# Mutating a minibinder against an ECF sigma factor

The target is an Actinomycetes RNA polymerase sigma-70 factor of the ECF subfamily, possibly one domain of it.

Target sequence: MQTVPETPATARAPGSDPPTDAALLAGTRTDFGTVFDRHAPAIYRYCARRVGTEAVDDAVSDTFTIAYERRGRFDPAHSSALPWLYGIATNVLRRYRATEARHRKLIRLHGEPAADGTAERAVARADADTAVRALAGELDRISRRQRDVLYLFAAGLTYADIATALDIPIGTVMSRLNRARTRLRAALRERGITTLEGPA

Starting binder: MTLEEIIREAEEEYDEILEMIASGSKSNDELIKLMERIIERYVEKLREVSKDKDDEKFFRGIIVLWQFVDLMKMVSEK

All structures and outcomes here come from computational prediction, and none is confirmed by experiment.

## Trial 1: threonine in place of Leu18, aspartate in place of Glu40, proline in place of Arg47

Suppose the binder takes these mutations. Is that an upgrade for binding?

Result: No, a predicted downgrade, and the starting design remains the baseline. No reliable complex emerges. Proline cannot keep Arg47's salt bridge to target Asp127 and may disrupt the binder's second helix, though its effect is not isolated.

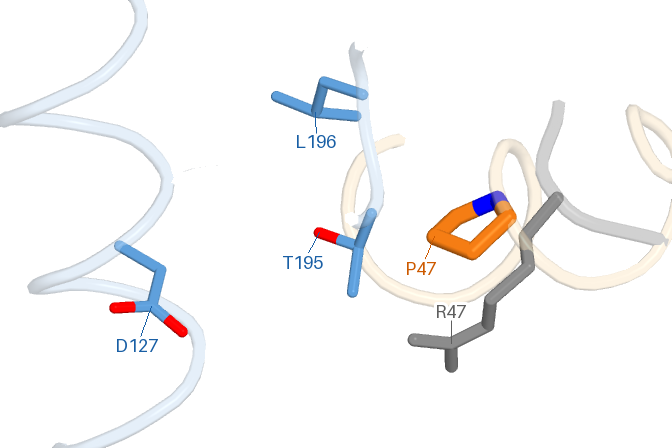
Proline (orange) in place of Arg47 (gray), with target Asp127, Thr195 and Leu196 (blue). In every panel, a dashed line is a polar contact in that particular model; the text goes by what most predictions agree on, which may be fewer bonds.

## Trial 2: valine in place of Lys53, aspartate in place of Glu56

What is the net effect on binding?

Result: A predicted gain, and both mutations join the baseline. The binder shifts, and Val53, in a loop, meets target Arg185 and makes a backbone hydrogen bond to Arg181. The shorter Asp56 adds a salt bridge to target Arg181 and a hydrogen bond to Tyr159. Either mutation could be responsible.

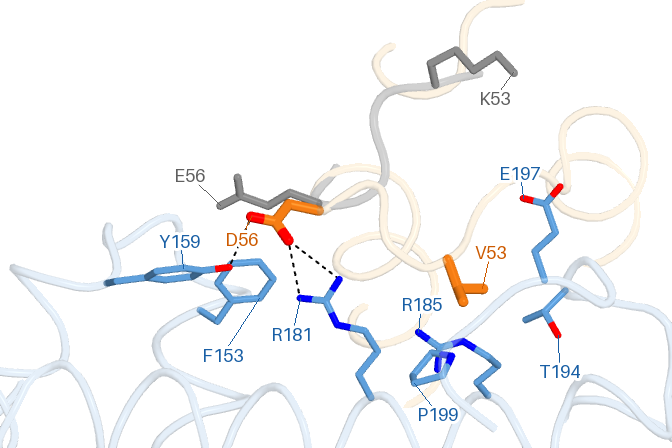
Valine and aspartate in place of Lys53 and Glu56, with target Tyr159, Arg181 and Arg185.

## Trial 3: aspartate in place of Glu44, asparagine in place of Ser76

Does this pair make the binder stickier?

Result: No, it is modelled as less sticky. Neither position steadily touches the target before or after, yet the binder moves and its Ile63 leaves target Phe153. The cause may be indirect, as both new residues are poor helix formers.

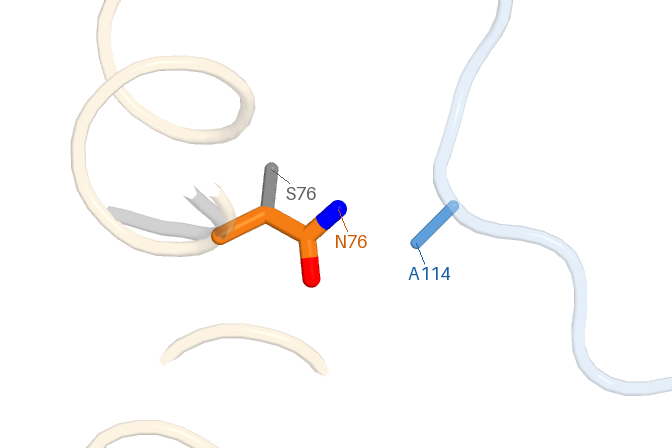
Asparagine in place of Ser76, with target Ala114 and the old binder overlaid on the new pose.

## Trial 4: proline in place of Val53, phenylalanine in place of Ile62, alanine in place of Ser76

Would these mutations strengthen the binder's grip?

Result: No, the predicted grip weakens greatly, with no dependable binding arrangement. Phenylalanine may crowd target Leu188, where Ile62 rests, or proline may distort the loop that bonds to target Arg181.

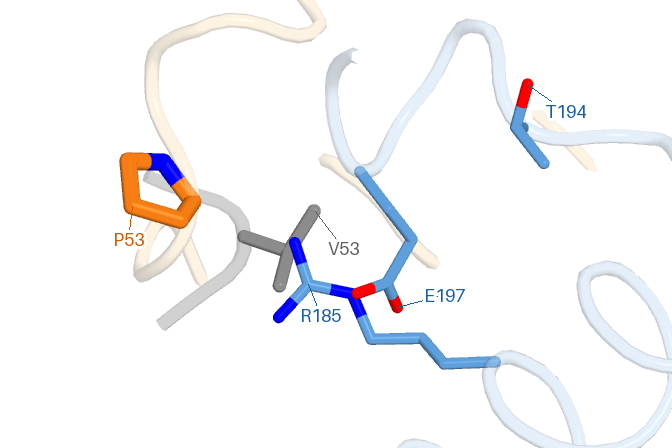
Proline in place of Val53, with target Arg185, Thr194 and Glu197.

## Trial 5: valine in place of Ile21, alanine in place of Ser76

Would swapping these in be an upgrade?

Result: No, the prediction is more of a wash, so the baseline stands. Valine preserves isoleucine's contact with target Thr53, and position 76 still has no steady partner.

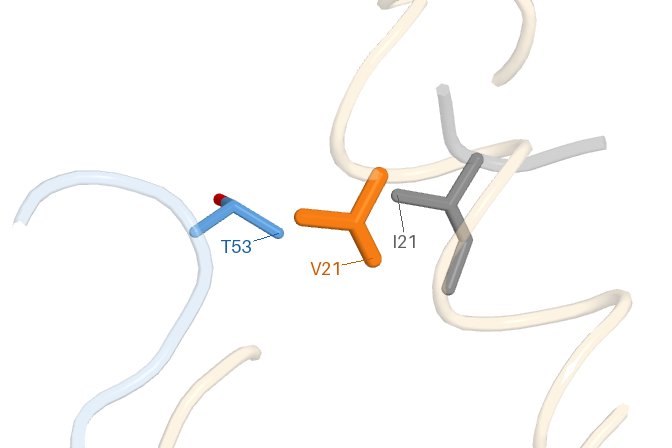
Valine in place of Ile21, with target Thr53.

## Trial 6: asparagine in place of Glu11

What net effect does this mutation have?

Result: A large predicted gain in binding, giving a new baseline. Glu11, in the first helix, only grazes target Arg49 and Ala154. Asparagine makes two hydrogen bonds with that arginine, one involving backbone, suggesting that a short, well-placed amide suits this spot better than a longer acid.

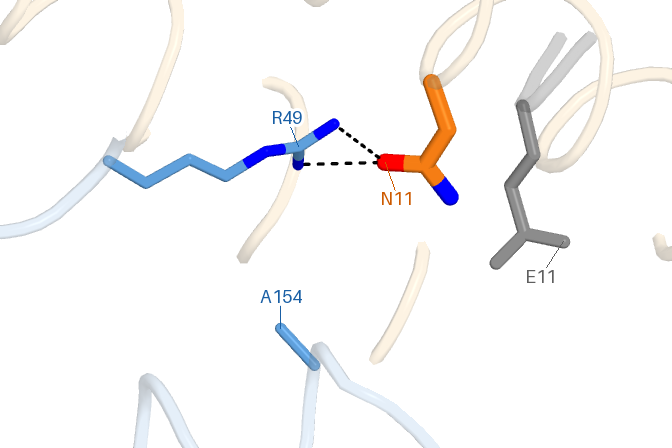
Asparagine in place of Glu11, with target Arg49 and Ala154.

## Trial 7: histidine in place of Gln67

Does histidine make the binder stickier?

Result: No, it is predicted to be far less sticky. Like glutamine, it hydrogen-bonds to target Arg49 and lies against Tyr151. However, binder Asp15 loses its salt bridge to that arginine, and binder Leu18 and Ala22 leave target Thr53. The rigid ring may unsettle the first helix's fit.

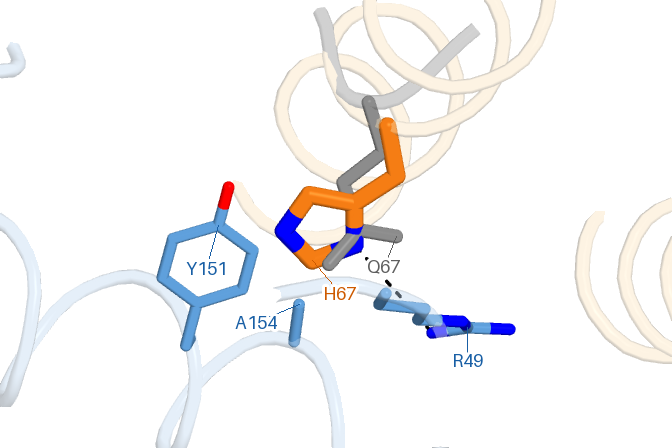
Histidine in place of Gln67, with target Arg49 and Tyr151.

## Trial 8: glycine in place of Phe59

Would glycine strengthen the grip?

Result: No, the computed grip is much weaker. Phe59, in the third helix, nestles among target Leu150, Phe153, Ala180, Arg181 and Leu184. Glycine merely brushes target Arg181 and Arg185, probably leaving a largely hydrophobic pocket empty.

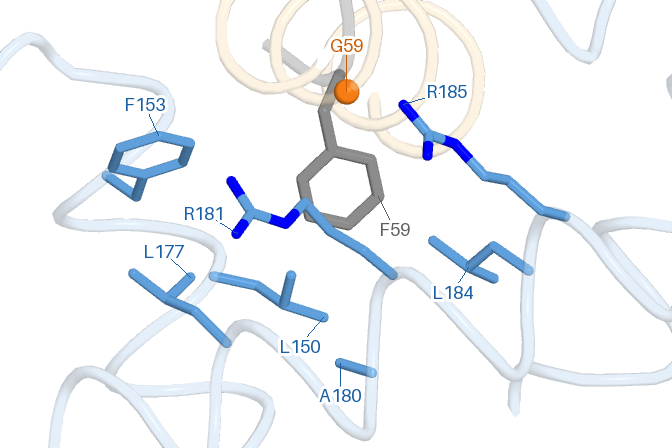
Glycine in place of Phe59, with target Leu150, Phe153, Arg181 and Leu184.

## Trial 9: proline in place of Val53, leucine in place of Phe59

Suppose both go in. Is that an upgrade?

Result: No, a predicted downgrade. Of the ring's partners, leucine keeps only target Phe153 and Arg181, so it may underfill the pocket. Position 53 has little contact either way, though proline could alter its loop.

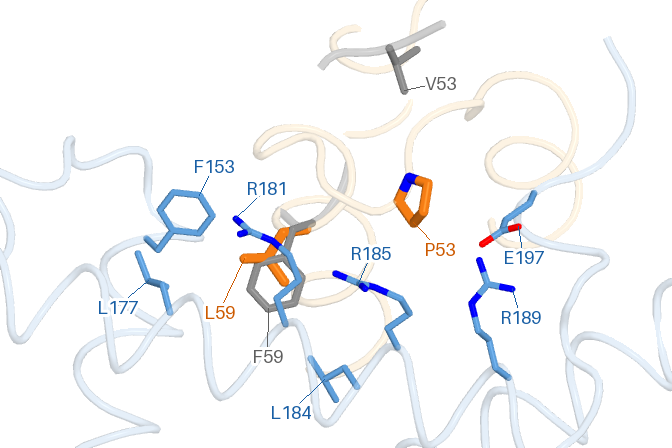
Proline and leucine in place of Val53 and Phe59, with target Phe153 and Arg181.

## Trial 10: tyrosine in place of Leu71, asparagine in place of Lys73

What is the net effect of altering the baseline this way?

Result: A large loss in predicted binding. Asparagine gives up lysine's salt bridge to target Asp140 and hydrogen bond to the His103 backbone. Tyrosine skims target Ala48, Arg49 and Thr53, where leucine has no steady contact, and the binder shifts. Either change could be costly.

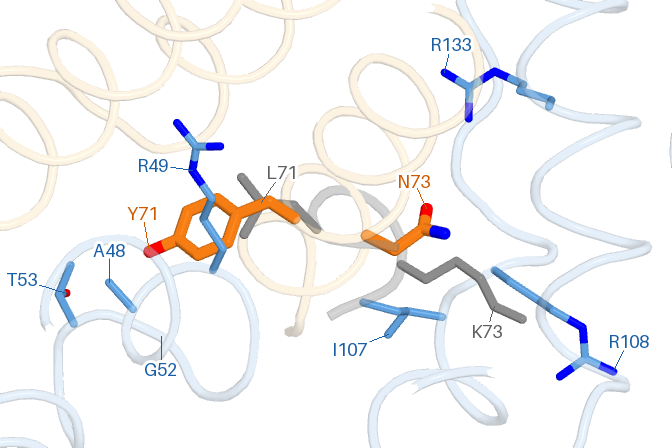
Tyrosine and asparagine in place of Leu71 and Lys73, with target Arg49, Thr53 and Ile107.

## Trial 11: leucine in place of Phe59, histidine in place of Gln67, tyrosine in place of Leu71

Is the binder stickier with this combination?

Result: No, it is computed to be far less sticky. Its placement is too uncertain to read contacts from, although His67 is already damaging alone.

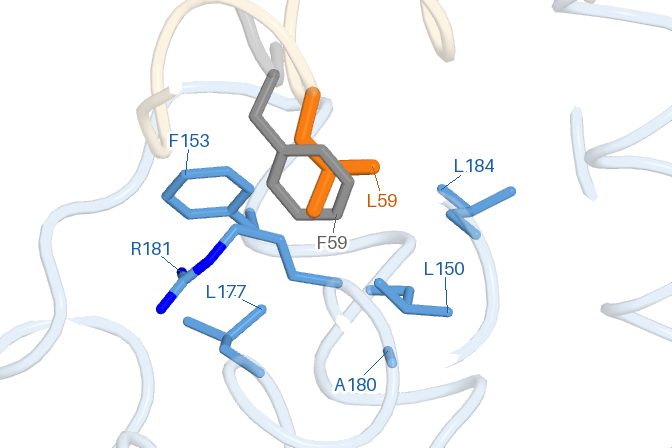
Leucine in place of Phe59, with target Leu150, Phe153 and Leu184.

## Trial 12: histidine in place of Phe58, phenylalanine in place of Trp66, tyrosine in place of Lys78

Would these mutations tighten the grip?

Result: Yes, predicted binding strengthens, and all three enter the baseline. His58 retains most of phenylalanine's packing on the target's 196–199 loop and adds a hydrogen bond to target Arg185. Phe66 stays in the hydrophobic patch around target Leu135, Leu139 and Ile142, trading Arg147 and Leu150 for Glu138 and Leu184. Tyr78 has no steady partner. The credit cannot be divided.

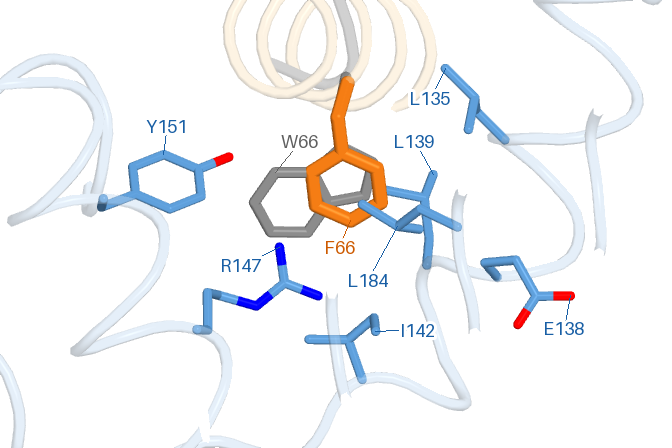
Phenylalanine in place of Trp66, with target Leu135, Leu139, Ile142 and Leu184.

## Trial 13: tyrosine in place of Leu71

Is this swap an upgrade on its own?

Result: No, a large predicted downgrade. Leu71 has no steady contact, and tyrosine only grazes target Ala48 and Arg49. Its bulk may displace the binder, which shifts and loses Asn11's backbone hydrogen bond and Asp15's salt bridge to target Arg49.

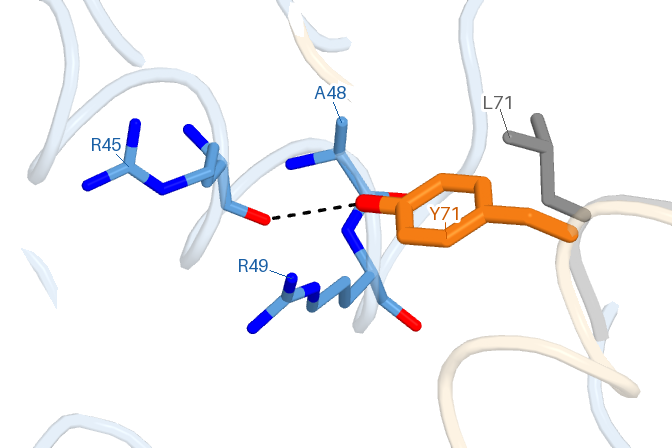
Tyrosine in place of Leu71, with target Ala48 and Arg49 and the old binder overlaid on the new pose.

## Trial 14: aspartate in place of Glu40, leucine in place of Ile62, leucine in place of Asp70

What is the net effect of this set?

Result: A large computed loss in binding. Leu70 forfeits aspartate's salt bridge to target Arg147 and hydrogen bond to Tyr151, a plausible cause. Asp40 also loses close packing on target Ala124 and Arg125, and binder Leu62 misses target Leu196.

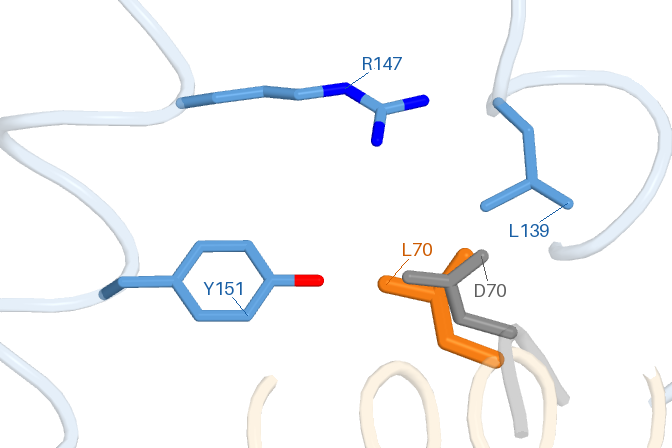
Leucine in place of Asp70, with target Leu139, Arg147 and Tyr151.

## Trial 15: asparagine in place of Asp54, tyrosine in place of Phe59, valine in place of Ser76

Do these mutations make the binder stickier?

Result: No, it is modelled as far less sticky. Tyr59 hydrogen-bonds to target Arg185 and the Glu197 backbone but leaves Leu150, Phe153 and Leu184, perhaps because its hydroxyl resists burial. Positions 54 and 76 still make little or no contact.

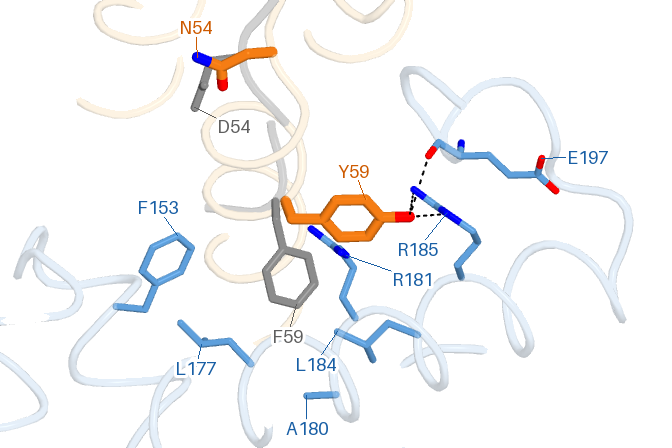
Asparagine and tyrosine in place of Asp54 and Phe59, with target Phe153, Arg185 and Glu197.

## Trial 16: glutamate in place of Phe59, tyrosine in place of Phe66, methionine in place of Gln67

Would this trio strengthen the grip?

Result: No, the predicted grip weakens sharply. Glu59 exchanges hydrophobic packing for salt bridges to target Arg181 and Arg185. Binder Tyr66 bonds to target Arg147 but leaves Leu135 and Ile142, while binder Met67 lacks glutamine's hydrogen bond to target Arg49. The new polar contacts apparently cannot repay these losses.

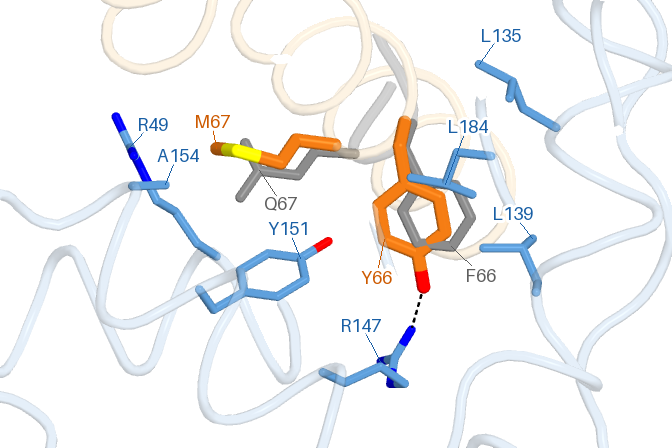
Tyrosine and methionine in place of Phe66 and Gln67, with target Arg49, Arg147 and Tyr151.

## Trial 17: phenylalanine in place of Tyr14, isoleucine in place of Phe66

Suppose both are swapped in. Is binding upgraded?

Result: No, a modelled downgrade. Position 14 still rests on target Arg49, while the smaller Ile66 loses target Glu138, Ile142 and Tyr151. These contacts do not settle which mutation is responsible.

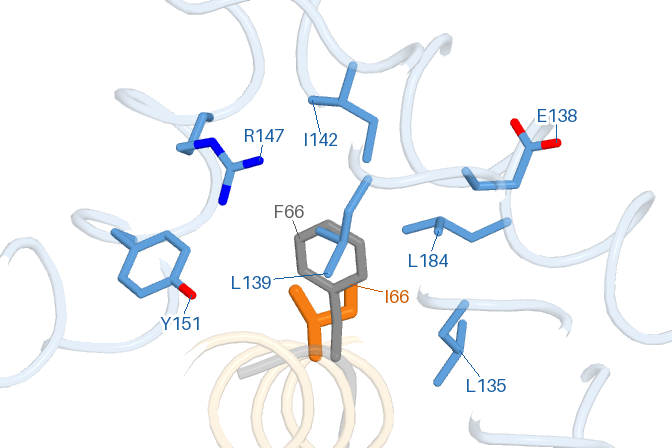
Isoleucine in place of Phe66, with target Leu135, Ile142 and Tyr151.

## Trial 18: alanine in place of Ile63, isoleucine in place of Phe66

What is this pair's net effect on binding?

Result: Essentially none is predicted, and the baseline stays. Ala63 keeps target Ala154 but loses Leu150 and Phe153. Binder Ile66 again touches less than phenylalanine, but now reaches target Leu150, which may partly compensate.

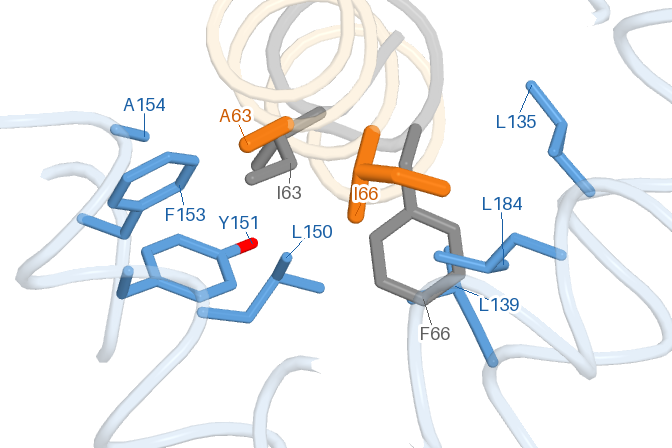
Alanine and isoleucine in place of Ile63 and Phe66, with target Leu150, Phe153 and Ala154.

## The resulting design

The best design comes from trial 12 and is predicted to bind far better than the start. It carries Asn11, Val53, Asp56, His58, Phe66 and Tyr78.

Final binder: MTLEEIIREANEEYDEILEMIASGSKSNDELIKLMERIIERYVEKLREVSKDVDDDKHFRGIIVLFQFVDLMKMVSEY

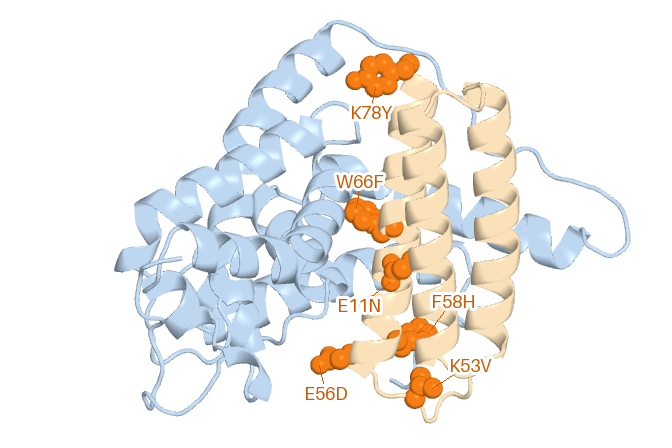
The final complex, with the target pale blue, the binder pale orange and mutated side chains as orange spheres.

## What this target wants

The predictions favor a third helix with a hydrophobic core. Phenylalanine at 59 fits against target Leu150, Phe153 and Leu184, and every variant replacing it fares worse, though only glycine is tested alone. Position 66 suits a hydrophobic side chain facing target Leu135 and Leu139, with phenylalanine in the best design and isoleucine tolerated alongside binder Ala63.

Around that core, the favored design pairs binder Asp55, Asp56 and His58 with the target's Arg181 and Arg185 patch, and binder Asp70 with target Arg147. Target Arg49 appears to want precisely placed polar partners: binder Asp15, Gln67 and especially Asn11, the clearest single gain.

The predictions argue against histidine at 67 and tyrosine at 71. Less certainly, since the mutations come in groups, they also disfavor proline at 47 or 53 and removing the charges at 70 or 73.